Nanobody variants against a MoaF-related domain-containing protein

The target is a MoaF-related domain-containing protein from Gammaproteobacteria.

Target sequence: MKYLGKMVEYSYEVGEAYSIKFSQNHCTWLCTQGNMKGATGDELYSATEVASNVLFVSWLEGNGEVVSLVLNFDEMRIYCSYVEPAQGRHQWEGTISYWGPIK

Starting nanobody (VHH) binder, numbered sequentially along the chain: EVQLVESGGGLVQPGGSLRLSCAASGFLFRLSHMSWVRQAPGKGLEWVSYITYNGDFTNYADSVKGRFTISRDNSKNTLYLQMNSLRAEDTASYYCARSLGHGGLLIVWGQGTLVTVSS

All structures and effects on binding described here come from computational prediction, not from laboratory measurement.

R98→A in CDR3 is predicted to make the binder bind worse than the starting design, which is the first baseline. R98 forms a salt bridge with target E84, and alanine has neither the charge nor the reach to replace it. The variant cannot be placed on the target with confidence, and R98 stays.

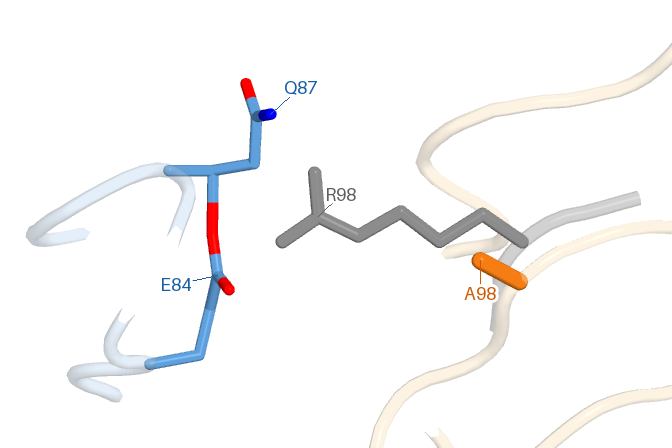
R98→A beside target E84 and Q87, with the old side chain gray, the new one orange and target residues blue. Here and below, any dashes link polar atoms that lie close in one sampled model; a bond that most other predictions lack is treated as absent in the text.

The predicted interaction benefits from G101→Q in CDR3. Glutamine keeps glycine's backbone hydrogen bond to target Y82 and adds packing against W29, M36 and Y82, probably filling space left empty before. Elsewhere, binder S32 gains a hydrogen bond to target Q87, while binder H33 and Y53 lose theirs to target E61 and G62. This variant becomes the baseline.

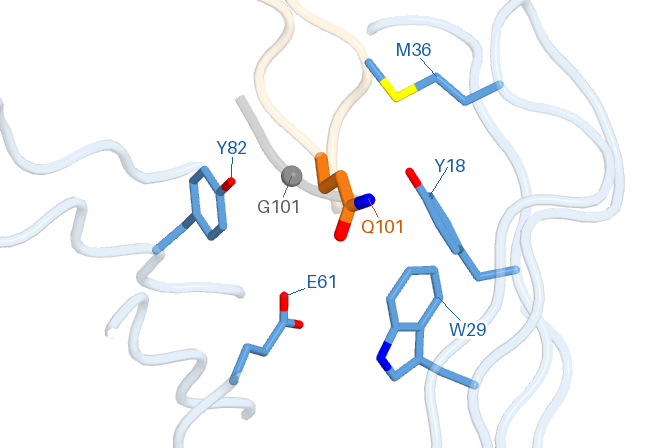
G101→Q near target Y18, W29, M36, E61 and Y82, with the old binder laid onto the new pose.

With H33→V in CDR1, the target is predicted to be engaged far worse than by the baseline, and no reliable pose emerges. H33 only grazes target N63, E65 and Y82, so its contacts do not explain a loss this large. The change is dropped.

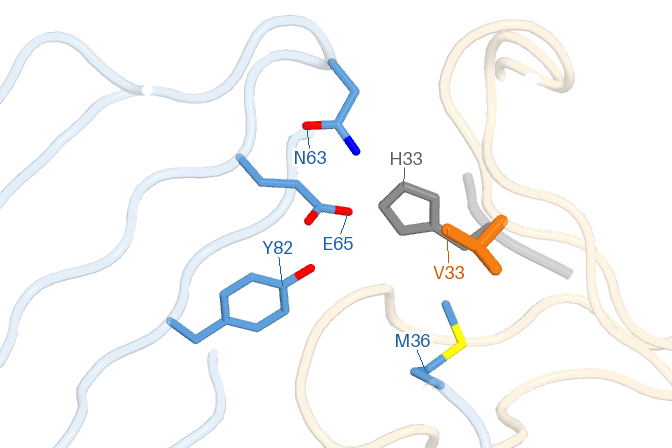
H33→V with target M36, N63, E65 and Y82.

G104→K in CDR3 makes predicted binding far worse, leaving the pose uncertain. The G104 backbone hydrogen-bonds to target E16. Although lysine could in principle pair with that acid, the loop may need glycine's flexibility or small size here. G104 stays.

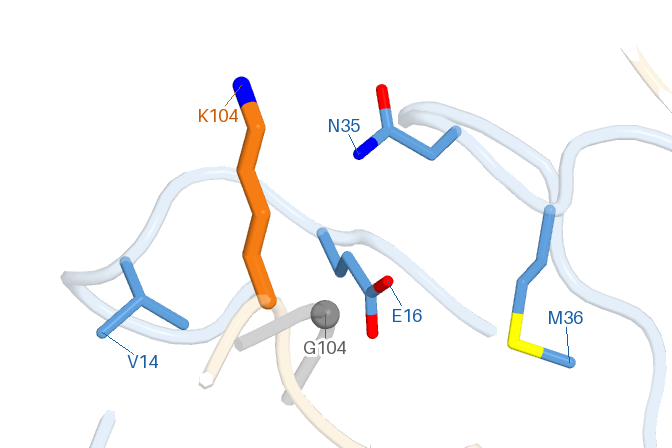
G104→K with target V14, E16, N35 and M36.

The modelled interaction is essentially unaffected by Q101→L. Leucine still packs against target W29 and M36 but gives up glutamine's contacts with Y82. Binder S99 picks up packing on target M36, and binder S32 loses its bond to target Q87. The tie suggests that filling this space matters more than the amide does. The baseline keeps Q101.

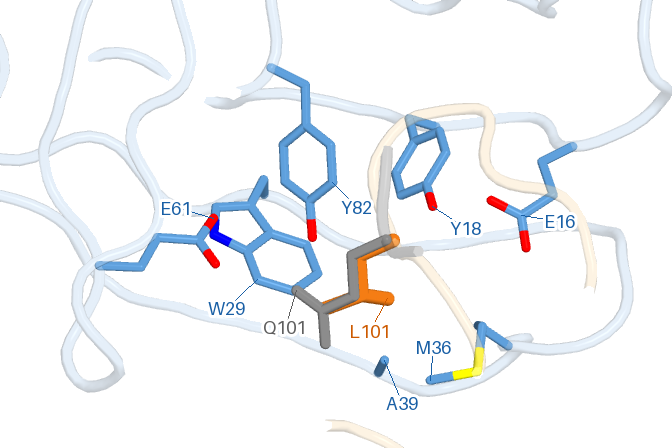
Q101→L among target Y18, W29, M36, E61 and Y82.

With F57→V in CDR2 and H102→D in CDR3, predicted engagement is far worse, with no dependable pose. F57 lies against target G38 and A39. H102 packs on target W29, V67 and Y82, hydrogen-bonds to E61, and bonds through its backbone to Y18 and W92. Aspartate could repel E61 and valine offers less surface, but their effects cannot be separated. Neither change is kept.

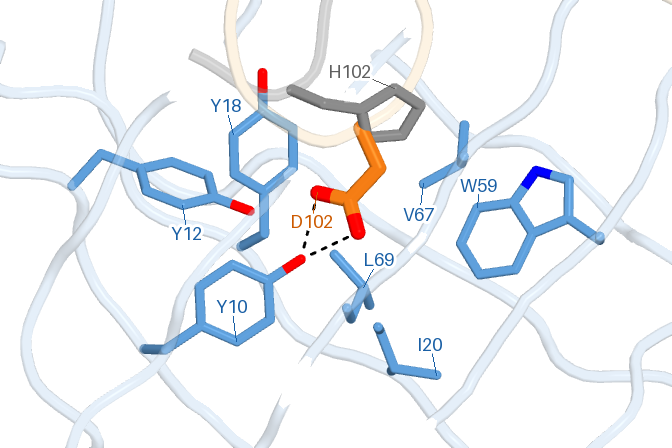
H102→D with target Y10, Y12, Y18, I20, W59, V67 and L69.

L31→V in CDR1 leaves predicted binding about the same. Valine preserves the packing and backbone hydrogen bond with target N63 and adds contact with P85, while binder H33 gains a bond to target E65. A contact made through the backbone plausibly tolerates either side chain. L31 stays.

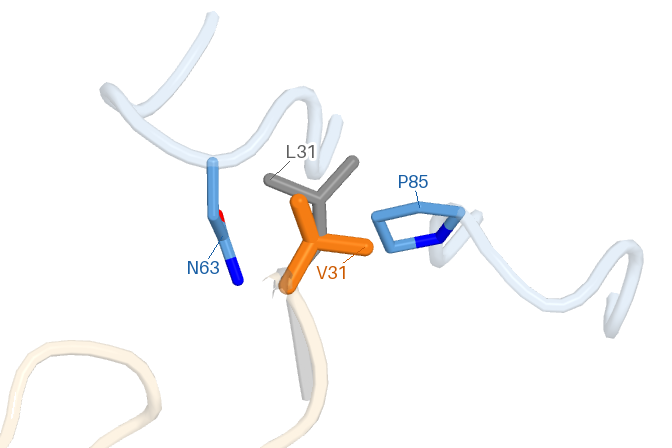
L31→V beside target N63 and P85.

The predicted interaction suffers with H102→K. Lysine forms a salt bridge with target E61 and packs on Y18, V67 and Y82, but lacks histidine's packing on W29 and its backbone bonds to Y18 and W92. Despite new hydrogen bonds elsewhere, binder L28 and S32 let go of target Q87. A compact ring seems to suit this aromatic pocket better than a flexible charged chain, and H102 stays.

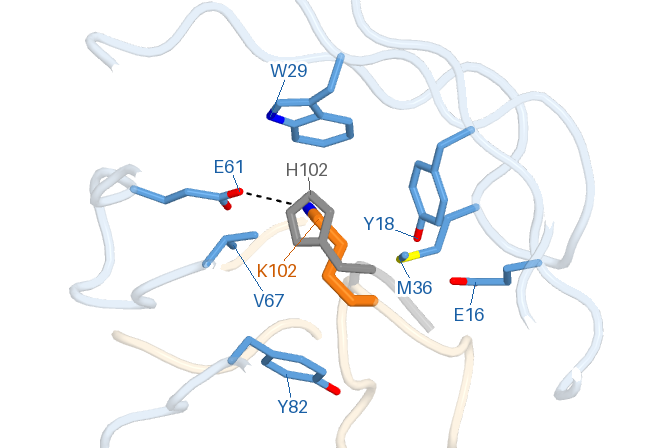
H102→K among target Y18, W29, E61, V67 and Y82.

With G103→S in CDR3, the target is predicted to be engaged better than by the baseline. Glycine only brushes target Y12, V14, E16, Y18 and W92, whereas serine packs on W92 and makes a backbone hydrogen bond to Y18. Binder H33 also bonds to target E65. A small side chain may help seat the loop, and this variant becomes the baseline.

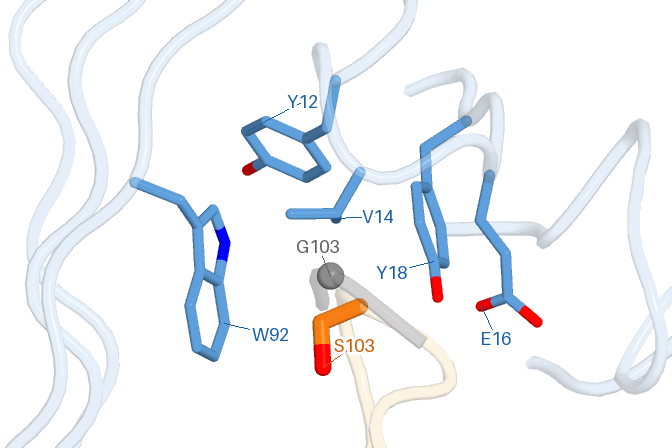
G103→S among target Y12, V14, E16, Y18 and W92.

Q101→M together with H102→A makes predicted binding far worse, and the complex cannot be modelled confidently. Methionine could plausibly replace glutamine against target W29 and M36, but alanine cannot supply histidine's ring packing or its bond to target E61. That points toward position 102, though neither change is tested alone. Both are dropped.

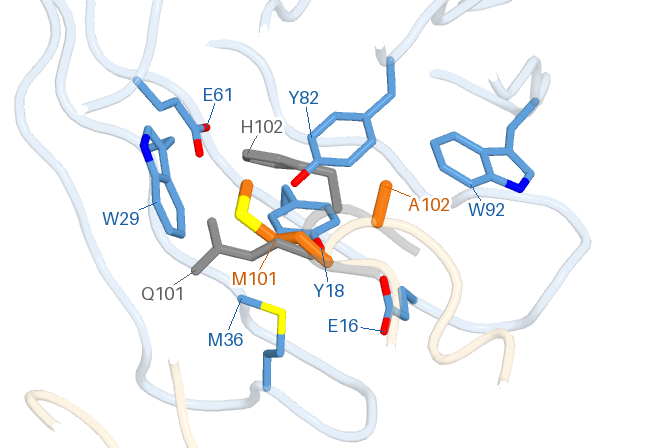
Q101→M and H102→A with target Y18, W29, M36, E61, Y82 and W92.

The modelled interaction suffers badly with G104→R. As with lysine, no trustworthy pose is found, so glycine's backbone bond to target E16 has no evident replacement. A long, positive side chain appears not to fit, even beside an acid. G104 stays.

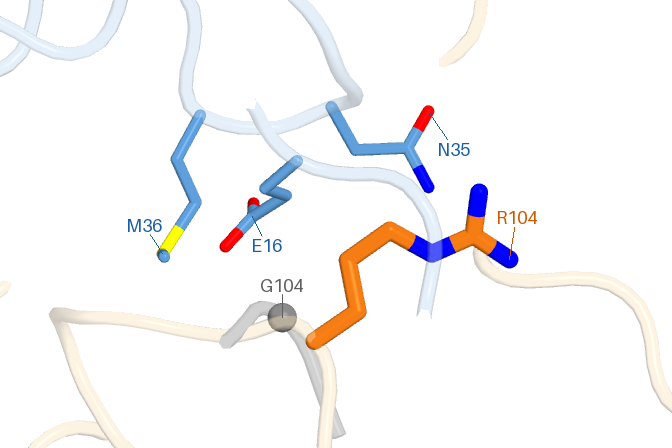
G104→R near target E16, N35 and M36.

With T52→D in CDR2 and I107→V in CDR3, predicted engagement improves on the baseline. Position 52 has no persistent target contact before or after. Isoleucine grazes target E84 and H90, and valine only H90. Binder Q101 loses packing on target M36, and binder H102 its backbone bond to target W92. The contacts do not explain the gain, and neither change can be credited alone. Both enter the baseline.

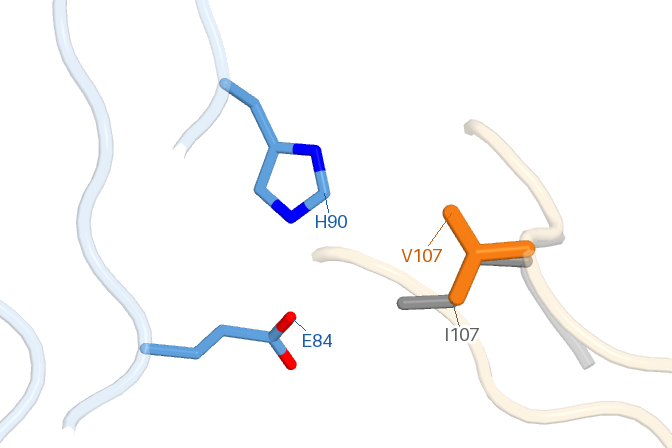
I107→V beside target E84 and H90.

S103→V makes predicted binding far worse. Valine still packs on target W92 but loses the backbone hydrogen bond to Y18, and binder F57 slips off target M36. New packing by binder Q101 and H102 does not compensate. A branched, nonpolar side chain may distort a loop that accommodates glycine or serine. S103 stays.

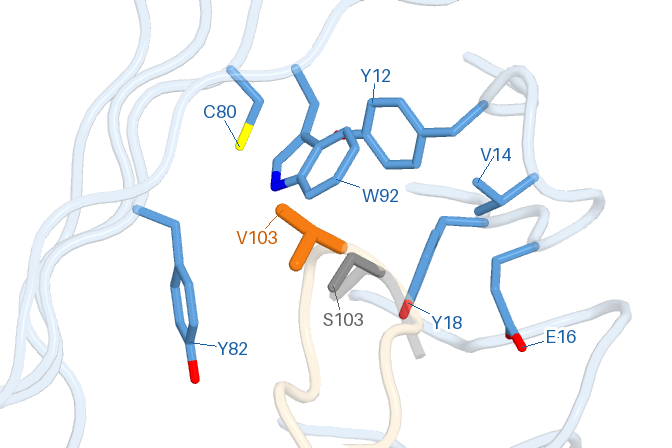
S103→V among target Y12, V14, E16, Y18, Y82 and W92.

The predicted interaction suffers heavily with L100→Q in CDR3. Leucine packs on target Y82, E84, H90 and W92. Glutamine adds hydrogen bonds to E84 and H90 but no longer packs on W92, while binder L28 loses target Q87 and binder S103 its bond to target Y18. Nonpolar packing seems worth more than polar bonds in this largely aromatic patch. L100 stays.

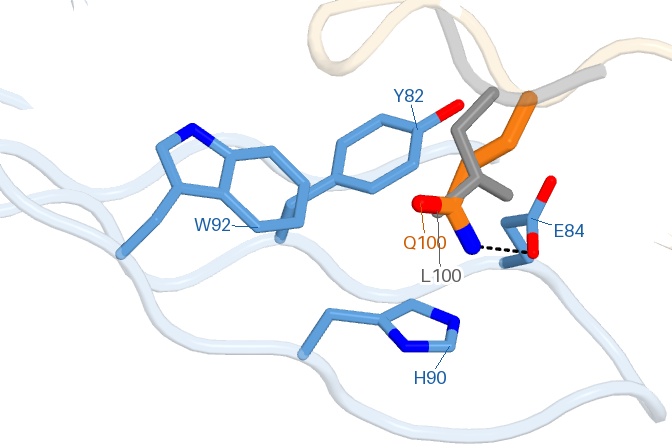
L100→Q with target Y82, E84, H90 and W92.

With Y53→R in CDR2, predicted engagement is far worse and the pose is unresolved. Tyrosine rests against target N63. Its flat ring may provide support that a flexible, charged arginine cannot, though so modest a contact hardly explains the size of the loss. Y53 stays.

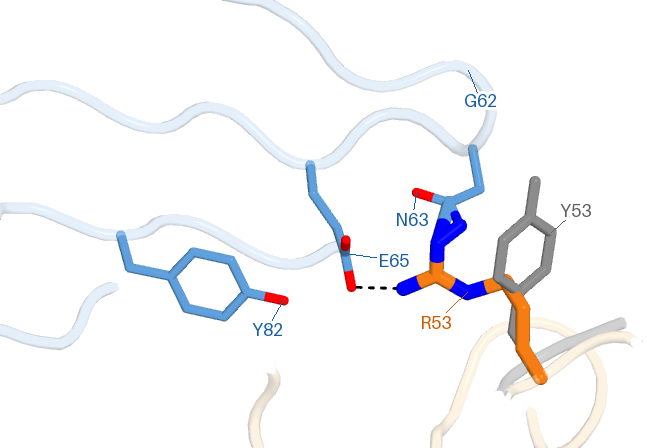
Y53→R near target G62, N63, E65 and Y82.

S103→W together with G104→Y makes predicted binding far worse, with no convincing pose. The original residues hold their backbones close enough to hydrogen-bond to target Y18 and E16, respectively. Large rings probably crowd this stretch, although the blame cannot be divided between them. Neither is kept.

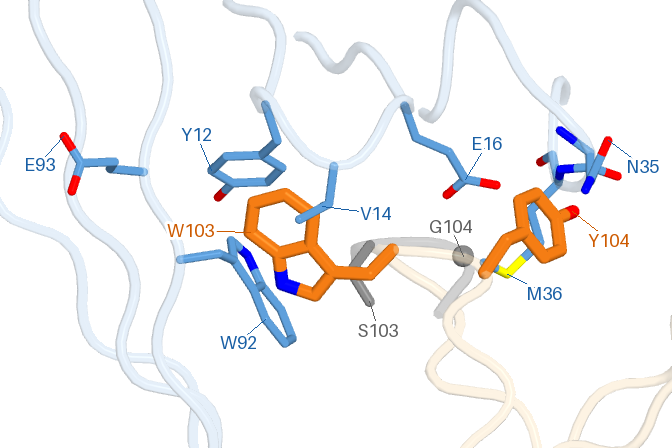
S103→W and G104→Y near target Y12, V14, E16, N35, M36 and W92, with the variant laid onto the earlier design's pose.

The modelled interaction suffers greatly with H33→Y. Histidine hydrogen-bonds to target E65 in this baseline, whereas tyrosine packs on M36 instead. Binder Q101 and H102 gain contacts with target E61, but binder S32, F57 and N59 lose theirs with target Q87, M36 and N35, respectively. Since valine also fares poorly, the site may need histidine's particular size and polarity. H33 stays.

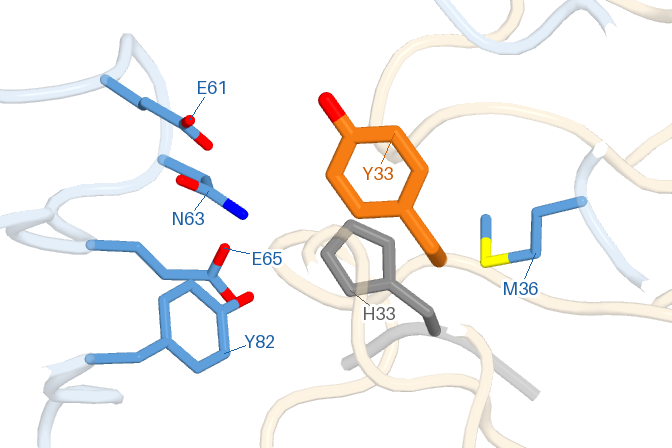
H33→Y among target M36, E61, N63, E65 and Y82.

With V107→A, the target is predicted to be engaged worse than by the baseline. Valine's light touch on target H90 disappears, although binder Q101 and H102 regain contacts with target Y82 and W92. The contacts explain little here, and valine may instead help support CDR3. V107 stays.

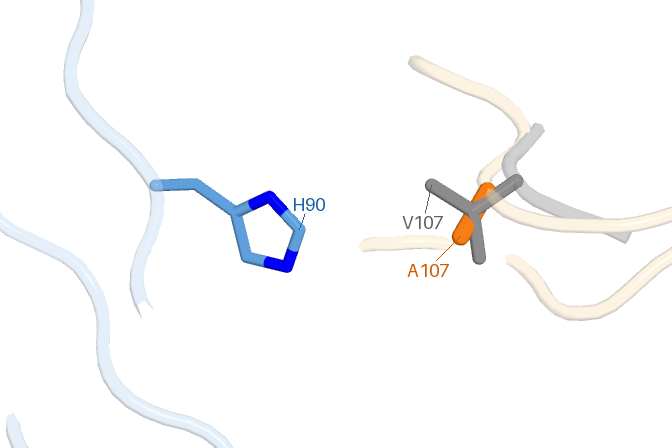
V107→A beside target H90.

The best design overall carries T52→D, G101→Q, G103→S and I107→V. It is predicted to bind far better than the starting design, with moderate confidence in the modelled interface.

Final sequence: EVQLVESGGGLVQPGGSLRLSCAASGFLFRLSHMSWVRQAPGKGLEWVSYIDYNGDFTNYADSVKGRFTISRDNSKNTLYLQMNSLRAEDTASYYCARSLQHSGLLVVWGQGTLVTVSS

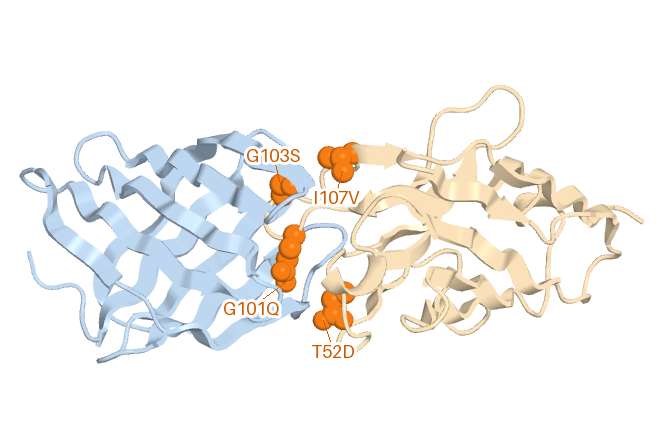
The final complex, with the target pale blue, the binder pale orange and side chains that differ from the start as orange spheres.

The predictions favor a binder whose CDR3 fits closely against the target's aromatic strand residues. They prefer a positive R98 opposite target E84, a nonpolar L100 against target Y82, H90 and W92, and a medium-sized glutamine or leucine at 101 against target W29. Binder H102 suits the pocket of target W29, V67 and Y82 while bonding to E61. Small residues follow, serine at 103 and glycine at 104, with their backbones bonded to target Y18 and E16.

Around that core, the predictions favor keeping binder H33 near target E65, Y53 against target N63, and more bulk than alanine at 107. Position 31 accepts leucine or valine, and D52 and V107 are supported as a pair in the gain they bring. The predictions argue against branching at 103, long basic side chains at 104, and trading the packing of L100, H102 or Y53 for the polar or charged replacements tried, even where a new hydrogen bond or salt bridge forms.